Mutating an antibody Fv against a DUF3791 domain-containing protein

The site on this target, a DUF3791 domain-containing protein from Bacillota, posed a mixed chemical problem. Aromatic and aliphatic side chains lay among arginines and a lysine, spread over helices and a C-terminal loop. Covering nonpolar surface is generally favorable, but covering a charge or a backbone polar group costs energy unless the binder replaces the water it displaces.

The structures were computed, and each mutation's effect was inferred from how a prediction rated the interface, with nothing measured.

Target sequence: MLSVRSVGKKCRKNGEESDERTEKKISFTVACVNEFARRHNIGIQESFRYLFRFKGIDFIKENYEVEHTLDFETIVEDFGILCRKNGGIL

Starting Fv: VH: QVQLVQSGAEVKKPGASVKVSCKASGYTFLNYVINWMRQAPGQGLEWMGWIYPSKGYTTYADKFQGRVTFTLDTSISTAYMELSRLRSDDTAVYYCARQDVTTPEGLDYWGQGTLVTVSS VL: DVVMTQSPLSLPVTLGQPASISCRSSQSLVYSDGETGLHWYLQKPGQSPQLLIYLVSNRASGVPDRFSGSGSGTDFTLKISRVEAEDVGVYYCMQALQAPYTFGQGTKLEIK

Modelled complex:
Amino acid sequence: MLSVRSVGKKCRKNGEESDERTEKKISFTVACVNEFARRHNIGIQESFRYLFRFKGIDFIKENYEVEHTLDFETIVEDFGILCRKNGGIL
Amino acid sequence: QVQLVQSGAEVKKPGASVKVSCKASGYTFLNYVINWMRQAPGQGLEWMGWIYPSKGYTTYADKFQGRVTFTLDTSISTAYMELSRLRSDDTAVYYCARQDVTTPEGLDYWGQGTLVTVSS
Amino acid sequence: DVVMTQSPLSLPVTLGQPASISCRSSQSLVYSDGETGLHWYLQKPGQSPQLLIYLVSNRASGVPDRFSGSGSGTDFTLKISRVEAEDVGVYYCMQALQAPYTFGQGTKLEIK
């Protein structure tokens, strides 16, 4: 006889937690793009394209665990340094 | 219309310095990077570096690090390139050119060039 | 540094005939967003260089449609479908993926 507790525990709880963490990463990425745009007085689309082109979006994804704990001034400076190493100017 | 107008030709002795100006007009000076290139007689193009007027950020090619300085006078939309401790192999035409900072899609407008001759 | 290599270095062409110039880079010029930082310039005799083609295949403002660019990664080509007298000069490819920006050696196009 199959126990509902054994089977049910695997399927839906992990999916919901994964979606919540993914949503937090997306929200953080959007916030970073907005703050970078504001600091450099550029449009949000231009900010995203720039960060995407010069490995900034990859940096956010790869360093989420550390970067989301920092203030945005530090985060935006880290973006500047990283993107300039990868051909960016801002 | 977008225009970059450079200072006139210079004749220098070895060991001296030269300062070339590049005056921009027809666009928002702070929104575009100024790149500096040179071309020795009969030779190809060589990139020297860039300056971003809005932040004062500079990048110099390693070959020129320590000898070249880029500066600005934003009140007159002018960029400057100063090259020190001149040698005879610094004889070249020097160019400024602008570049979009957010979508760097090549060097779309160039100055007319400034011949710098270094001879004893 | 990214090395840019052009061929041929000298290109004599009959008026009205096609011309093709190759440019190769020592490493990929592809940005993270999939665009490619490769540009072409023409320096006509006695003039400053002028932008012809940016990001591999986009013609700069005022450039005739007989000029086209193609390529990917490390291998690039500039084509002129029918050479005209005003096309004479030295053609340079340039990478702007990363500093230092580097140029090919130049290809001198002449009318024979």

HC and LC mark the antibody's heavy and light chains, and residues without either label belong to the target. Numbering is sequential along each chain and follows no antibody scheme. Each step was made on, and compared with, the best design so far, called the template.

Step 1. HC Y57W in CDR-H2 was paired with HC P104V in CDR-H3. The tyrosine had rested against target R84, and the proline against target F54. The predicted effect was positive, and both mutations entered the template. HC W57 kept R84 and reached L90, while HC V104 kept F54 and added I89. Target R53 lost its contact with LC E35 but gained a backbone hydrogen bond from HC T103 and a salt bridge with HC E105. Broader nonpolar coverage and a loop freed from proline's constraint may both have helped, but neither mutation was tested alone.

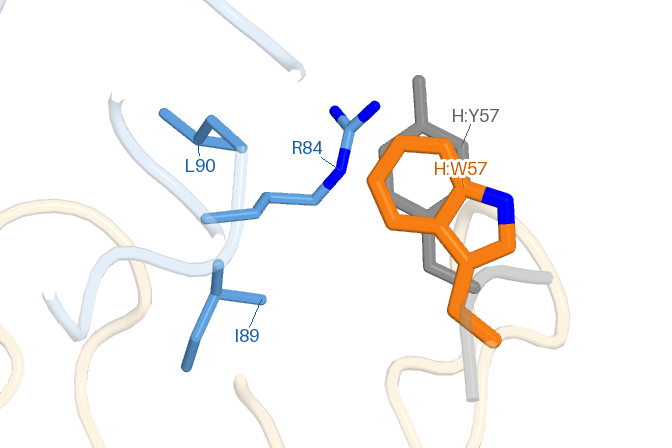
HC Y57W near target R84, I89 and L90, with the old side chain gray, the new one orange and target residues blue. Throughout, dashed lines are the polar contacts of just the one model drawn; some don't hold up in repeat predictions, and the text doesn't count them.

Step 2. LC S32M in CDR-L1 came with LC L55H in CDR-L2. The serine had hydrogen-bonded to the backbone of F52, R53 and K55, whereas the leucine only grazed R53. The pair had a strongly negative predicted effect and was dropped. No reliable pose emerged, so there were no new contacts to read. Replacing a small hydroxyl with a long side chain so near the target backbone was a plausible cause, though the histidine may have contributed.

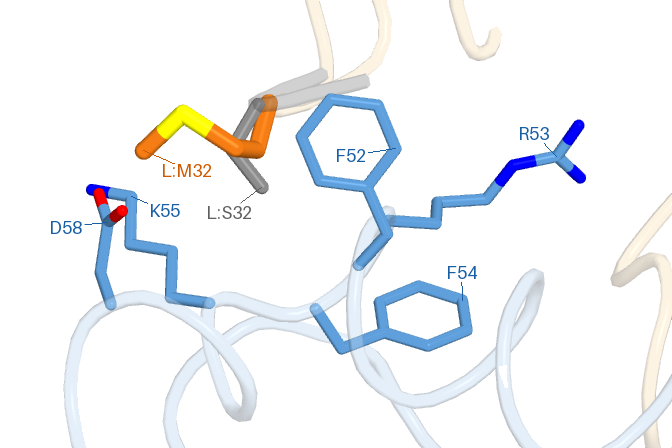
LC S32M with target F52, R53, F54, K55 and D58.

Step 3. HC V101D and HC V104S replaced two CDR-H3 valines, the first lying against I89 and L90 and the second against F54 and I89. The predicted effect was negative. HC D101 retained L90, and HC S104 retained F54 while hydrogen-bonding to the G87 backbone, but both let go of I89. The new bond probably did not repay the lost packing and the cost of placing polar groups on a greasy surface.

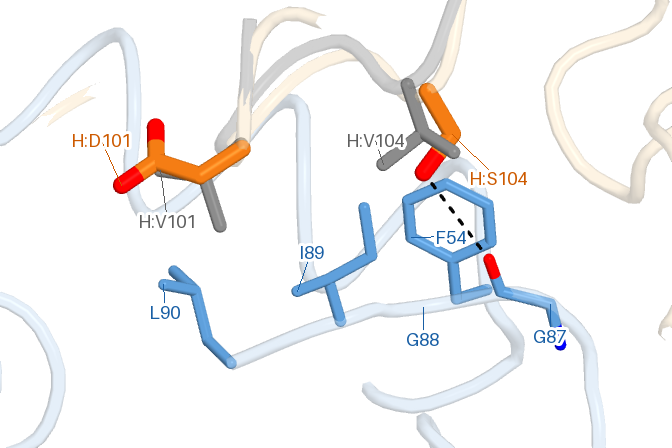
HC V104S and HC V101D with target F54, G87, G88, I89 and L90.

Step 4. HC T103V exchanged a hydroxyl for a methyl at the CDR-H3 residue whose backbone bonded to R53. Relative to the template, its predicted effect was negative. The valine only brushed R49 and R53, and the hydrogen bond disappeared, along with the HC E105 salt bridge and the contact between HC V104 and I89. Since valine and threonine are nearly the same shape, the hydroxyl may have helped hold the loop in position.

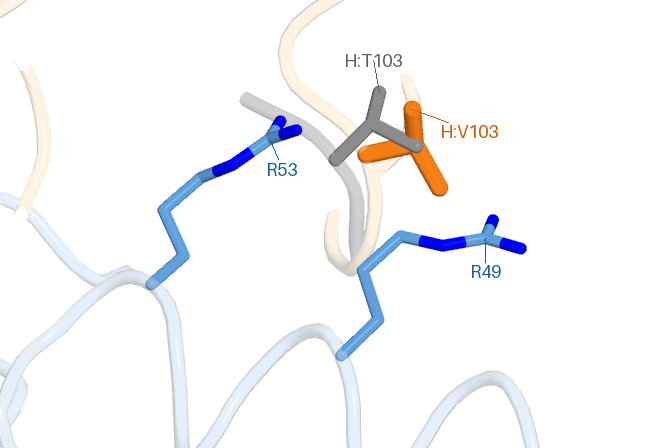
HC T103V beside target R49 and R53.

Step 5. HC W57R put a cation where the CDR-H2 tryptophan had covered R84 and L90. The predicted effect was about neutral, and the template kept tryptophan. The arginine still lay against R84 and made hydrogen bonds to the backbone of I89 and L90. Those bonds may have offset both the lost L90 packing and the repulsion between neighboring positive charges.

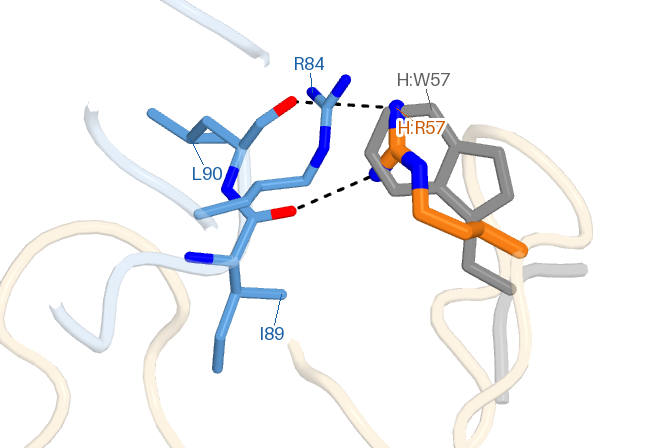
HC W57R with target R84, I89 and L90.

Step 6. HC T103D introduced an acid at the threonine that made the backbone hydrogen bond to R53. This mutation was predicted to have a negative effect. The aspartate settled against F54 without that bond, HC V104 lost F54 and I89, and HC V101 also lost I89. Although an acid might seem suited to a basic neighborhood, here it apparently rearranged the loop at the expense of the nearby valines.

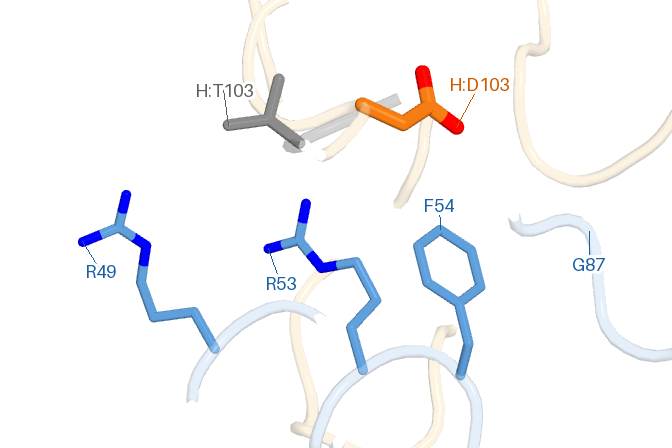
HC T103D with target R49, R53, F54 and G87.

Step 7. LC D33L replaced a CDR-L1 aspartate that had contacted F52 and R53 and formed a salt bridge with the latter. The predicted effect was large and negative. Leucine touched R49, F52 and R53 but could not pair with a charge. CDR-H3 contacts shifted too: the backbone bond to R53 passed from HC T103 to HC T102, and HC V104 left F54 and I89 for R53. This suggested that the salt bridge helped position R53 for both chains, a job that packing alone could not do.

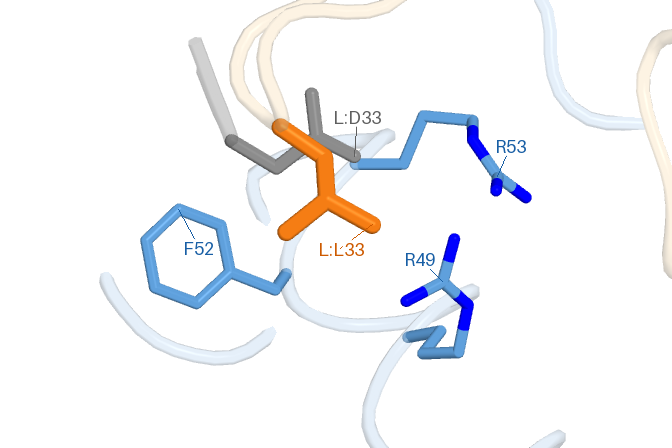
LC D33L beside target R49, F52 and R53.

Step 8. HC V104Y was combined with LC D33N. The valine had sat against F54 and I89, and the aspartate had touched F52 while pairing with R53. Together they had a strongly negative predicted effect. The complex could not be modelled with confidence. Removing the charge at LC 33 was a likely contributor, given step 7, but the bulky tyrosine may also have crowded the space that valine had filled.

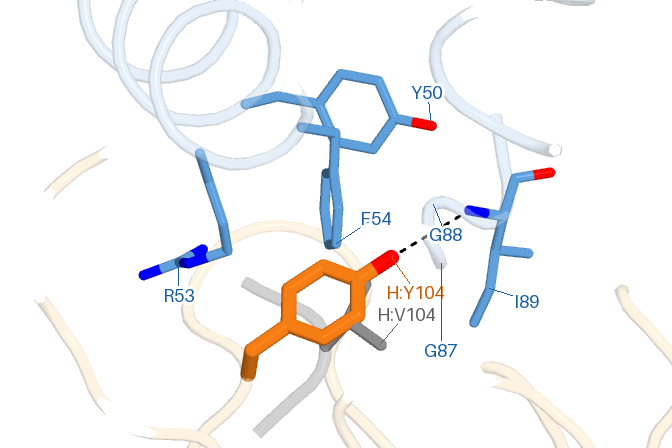
HC V104Y among target Y50, R53, F54, G87, G88 and I89.

Step 9. HC W57Q substituted a flexible amide for the ring lying on R84 and L90. Its predicted effect came out negative. Glutamine made only glancing contact with I89 and L90, and HC V101 lost I89, although HC T102 picked up E46. Tyrosine, tryptophan and arginine had all rested on R84, so this position seemed to favor a large, flat group able to lie along that side chain.

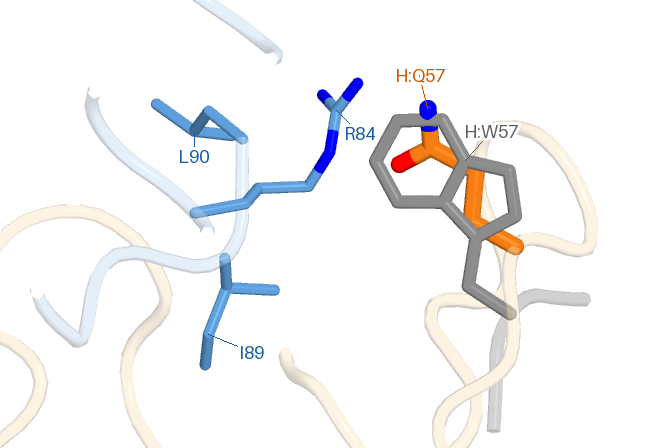
HC W57Q with target R84, I89 and L90.

Step 10. LC L55E placed an acid in CDR-L2, where leucine had scarcely reached R53. The effect was predicted to be negative. The glutamate did form a salt bridge with R53, but the one from HC E105 vanished. With LC D33 and HC E105 already serving that arginine, a third acid probably competed for it, trading an existing interaction for a less useful one.

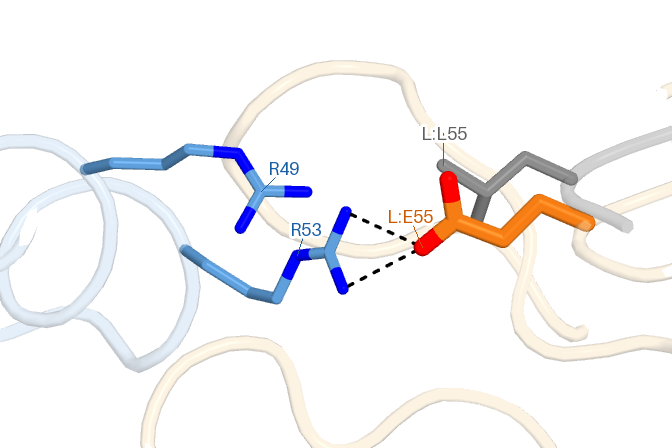
LC L55E near target R49 and R53.

Step 11. LC L97F enlarged a CDR-L3 residue that had only skimmed N86 and G87. A positive predicted effect made this variant the new template. Phenylalanine stayed just as marginal to those two residues, and LC E35 regained contact with R53. That contact had also returned in the unfavorable steps 3, 4, 6 and 9, so the contacts did not explain the gain.

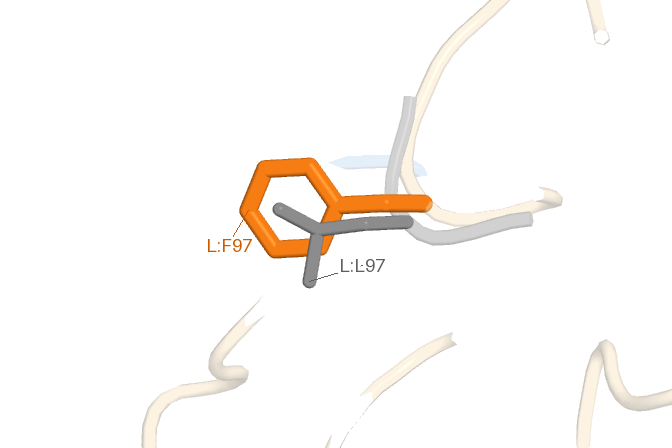
LC L97F, with no target residue near enough to be drawn.

Step 12. HC T102D changed a CDR-H3 threonine that lay against I42 and E46 in the template. The predicted effect was strongly negative. No trustworthy pose was obtained for the variant. Judging from the template, a carboxylate would have faced a nonpolar isoleucine and a like-charged glutamate, an unwelcoming spot on an otherwise largely basic site.

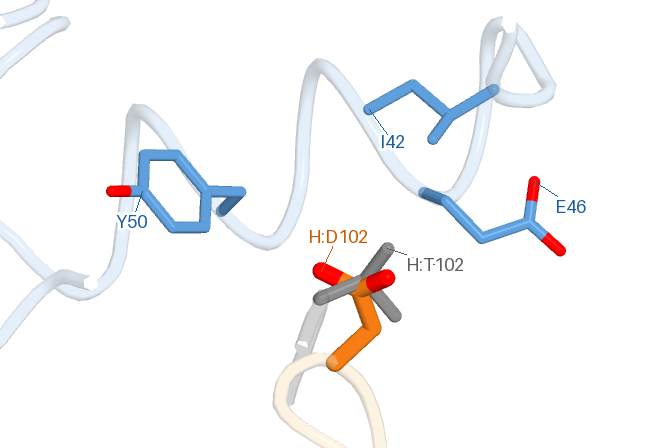
HC T102D laid onto the template's pose, with target I42, E46 and Y50.

Step 13. HC V33A shortened a CDR-H1 side chain that had rested on I89. The predicted effect was positive, and alanine was carried forward. It made only faint contact with I89, and no new interaction appeared elsewhere. The smaller residue may have eased crowding among the side chains around I89, but the contacts alone did not account for the improvement.

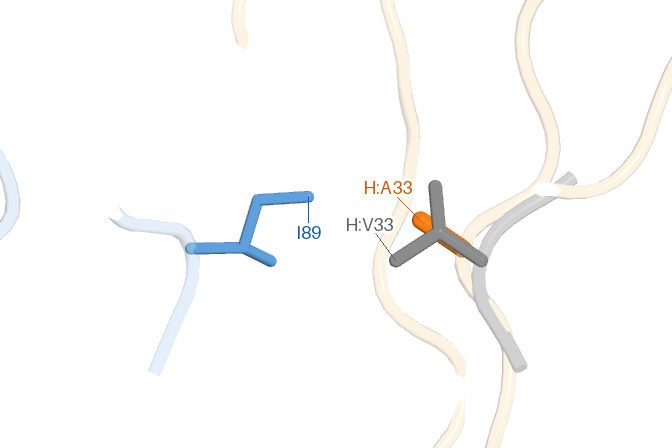
HC V33A beside target I89.

Step 14. HC Y52T in CDR-H2 accompanied LC Y101M in CDR-L3. The HC tyrosine had covered I89 and L90, while the LC tyrosine was at the very edge of I89. For the pair, the predicted effect was large and negative. HC T52 hardly reached I89 and lost L90, and LC M101 had no consistent target contact. Uncovering the target's nonpolar tail was the likeliest reason, though a supporting role for LC Y101 could not be excluded.

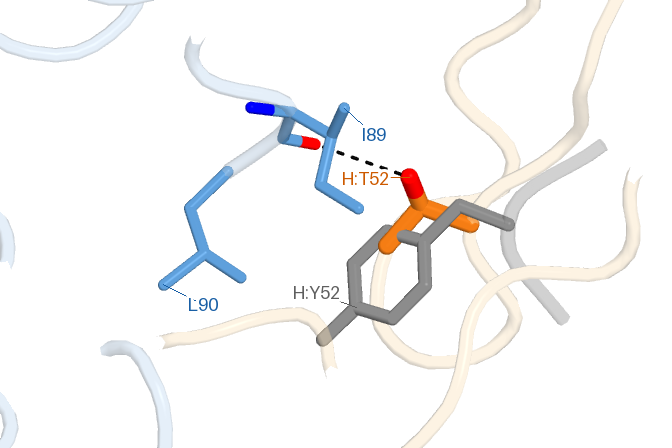
HC Y52T with target I89 and L90.

Step 15. LC S32T added a methyl group to the CDR-L1 serine, which in this template shared a backbone-to-backbone hydrogen bond with R53. The predicted effect was essentially nil, so serine stayed. Threonine preserved the bond and added contact with F52. A second small hydroxyl residue apparently let the two backbones stay close, while the extra contact brought no clear benefit.

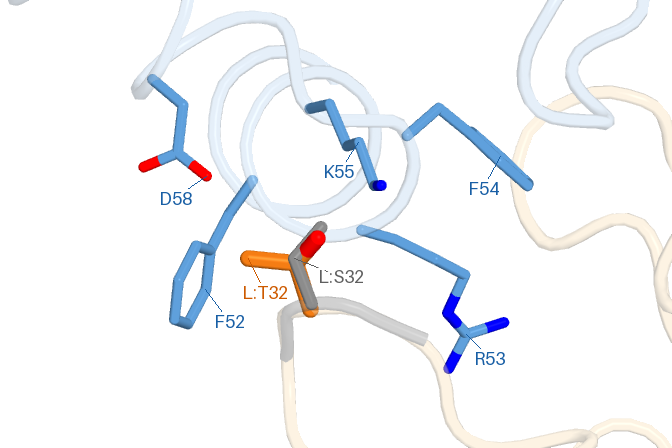
LC S32T with target F52, R53, F54, K55 and D58.

Step 16. HC T103S and LC L55D both altered the surroundings of R53, which the threonine had bonded through its backbone and the leucine had lightly touched. Their joint predicted effect was strongly negative. Serine lost the bond, and the aspartate found no steady partner. The HC E105 salt bridge broke, HC V104 moved from F54 and I89 to R53, and LC D33 gained a salt bridge with R49. Read with steps 4 and 6, this hinted that HC 103 needed both threonine's branch and its hydroxyl. However, an acid at LC 55 had also been unfavorable alone, so the blame could not be assigned.

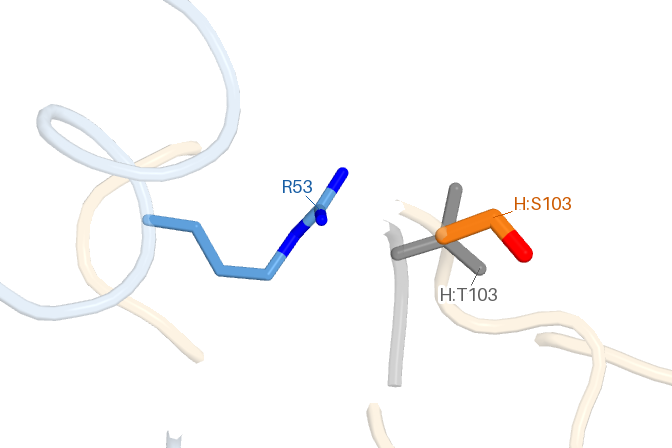
HC T103S beside target R53.

Step 17. HC T102Y put an aromatic ring at a position that by now only grazed I42, E46 and Y50. The prediction showed a negative effect. Tyrosine made fuller contact with I42 and reached L90, with no losses elsewhere, so the contacts left the result unexplained. Fitting a large ring into the loop may have cost more than the packing returned.

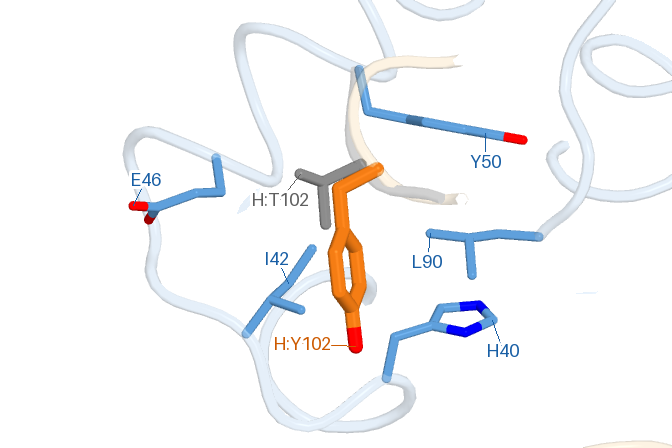
HC T102Y among target H40, I42, E46, Y50 and L90.

Step 18. HC V101L in CDR-H3 was made together with LC Y31Q in CDR-L1. The valine had lain against I89 and L90, and the tyrosine against R53 and F54. The predicted effect was negative by a wide margin, and the template stood. The variant could not be placed reliably on the target. Losing the ring over R53 and F54, fitting a longer side chain against the tail, or both could have been responsible.

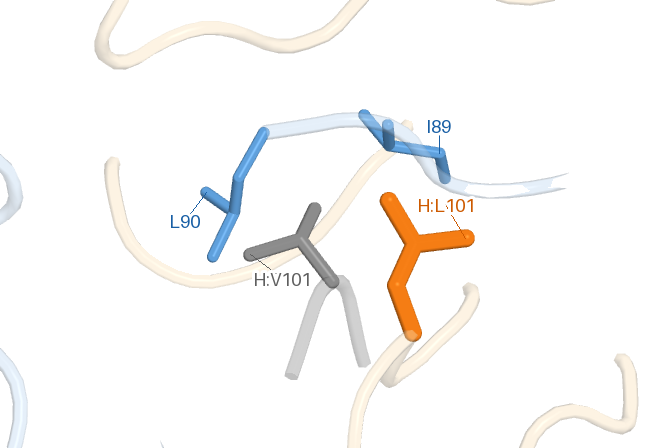
HC V101L laid onto the template's pose, with target I89 and L90.

The best design overall was the template from step 13, carrying HC V33A, HC Y57W, HC P104V and LC L97F. Its interface was modelled with confidence, and the combined predicted effect relative to the start was strongly positive.

Final Fv: VH: QVQLVQSGAEVKKPGASVKVSCKASGYTFLNYAINWMRQAPGQGLEWMGWIYPSKGWTTYADKFQGRVTFTLDTSISTAYMELSRLRSDDTAVYYCARQDVTTVEGLDYWGQGTLVTVSS VL: DVVMTQSPLSLPVTLGQPASISCRSSQSLVYSDGETGLHWYLQKPGQSPQLLIYLVSNRASGVPDRFSGSGSGTDFTLKISRVEAEDVGVYYCMQAFQAPYTFGQGTKLEIK

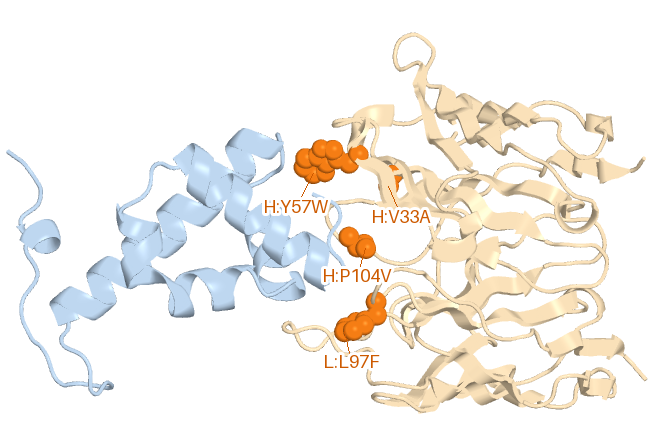
The whole final complex, with the target pale blue, the binder pale orange and side chains that differ from the start as orange spheres.

The predictions favored a binder that covered target I89 and L90 with aromatic rings and compact nonpolar residues. HC W50, HC Y52 and HC V101 lined this tail, HC V104 spanned I89 and F54, and HC W57 spanned L90 and R84, with arginine an equal alternative at that position. Alanine was preferred to valine at HC 33, and phenylalanine to leucine at LC 97, for uncertain reasons.

Around target R53, they favored two acids, LC D33 and HC E105, and backbone hydrogen bonds from threonine at HC 103 and serine or threonine at LC 32. The ring of LC Y31 lay across R53 and F54. The changes to avoid, by prediction, were removing the charge at LC 33, adding an acid at LC 55, replacing HC T103, putting glutamine at HC 57, and placing an acid or a large ring at HC 102. Paired mutations also argued, less directly, against polar replacements for the CDR-H3 valines or the contacting tyrosines, and against bulk at HC 104 or LC 32.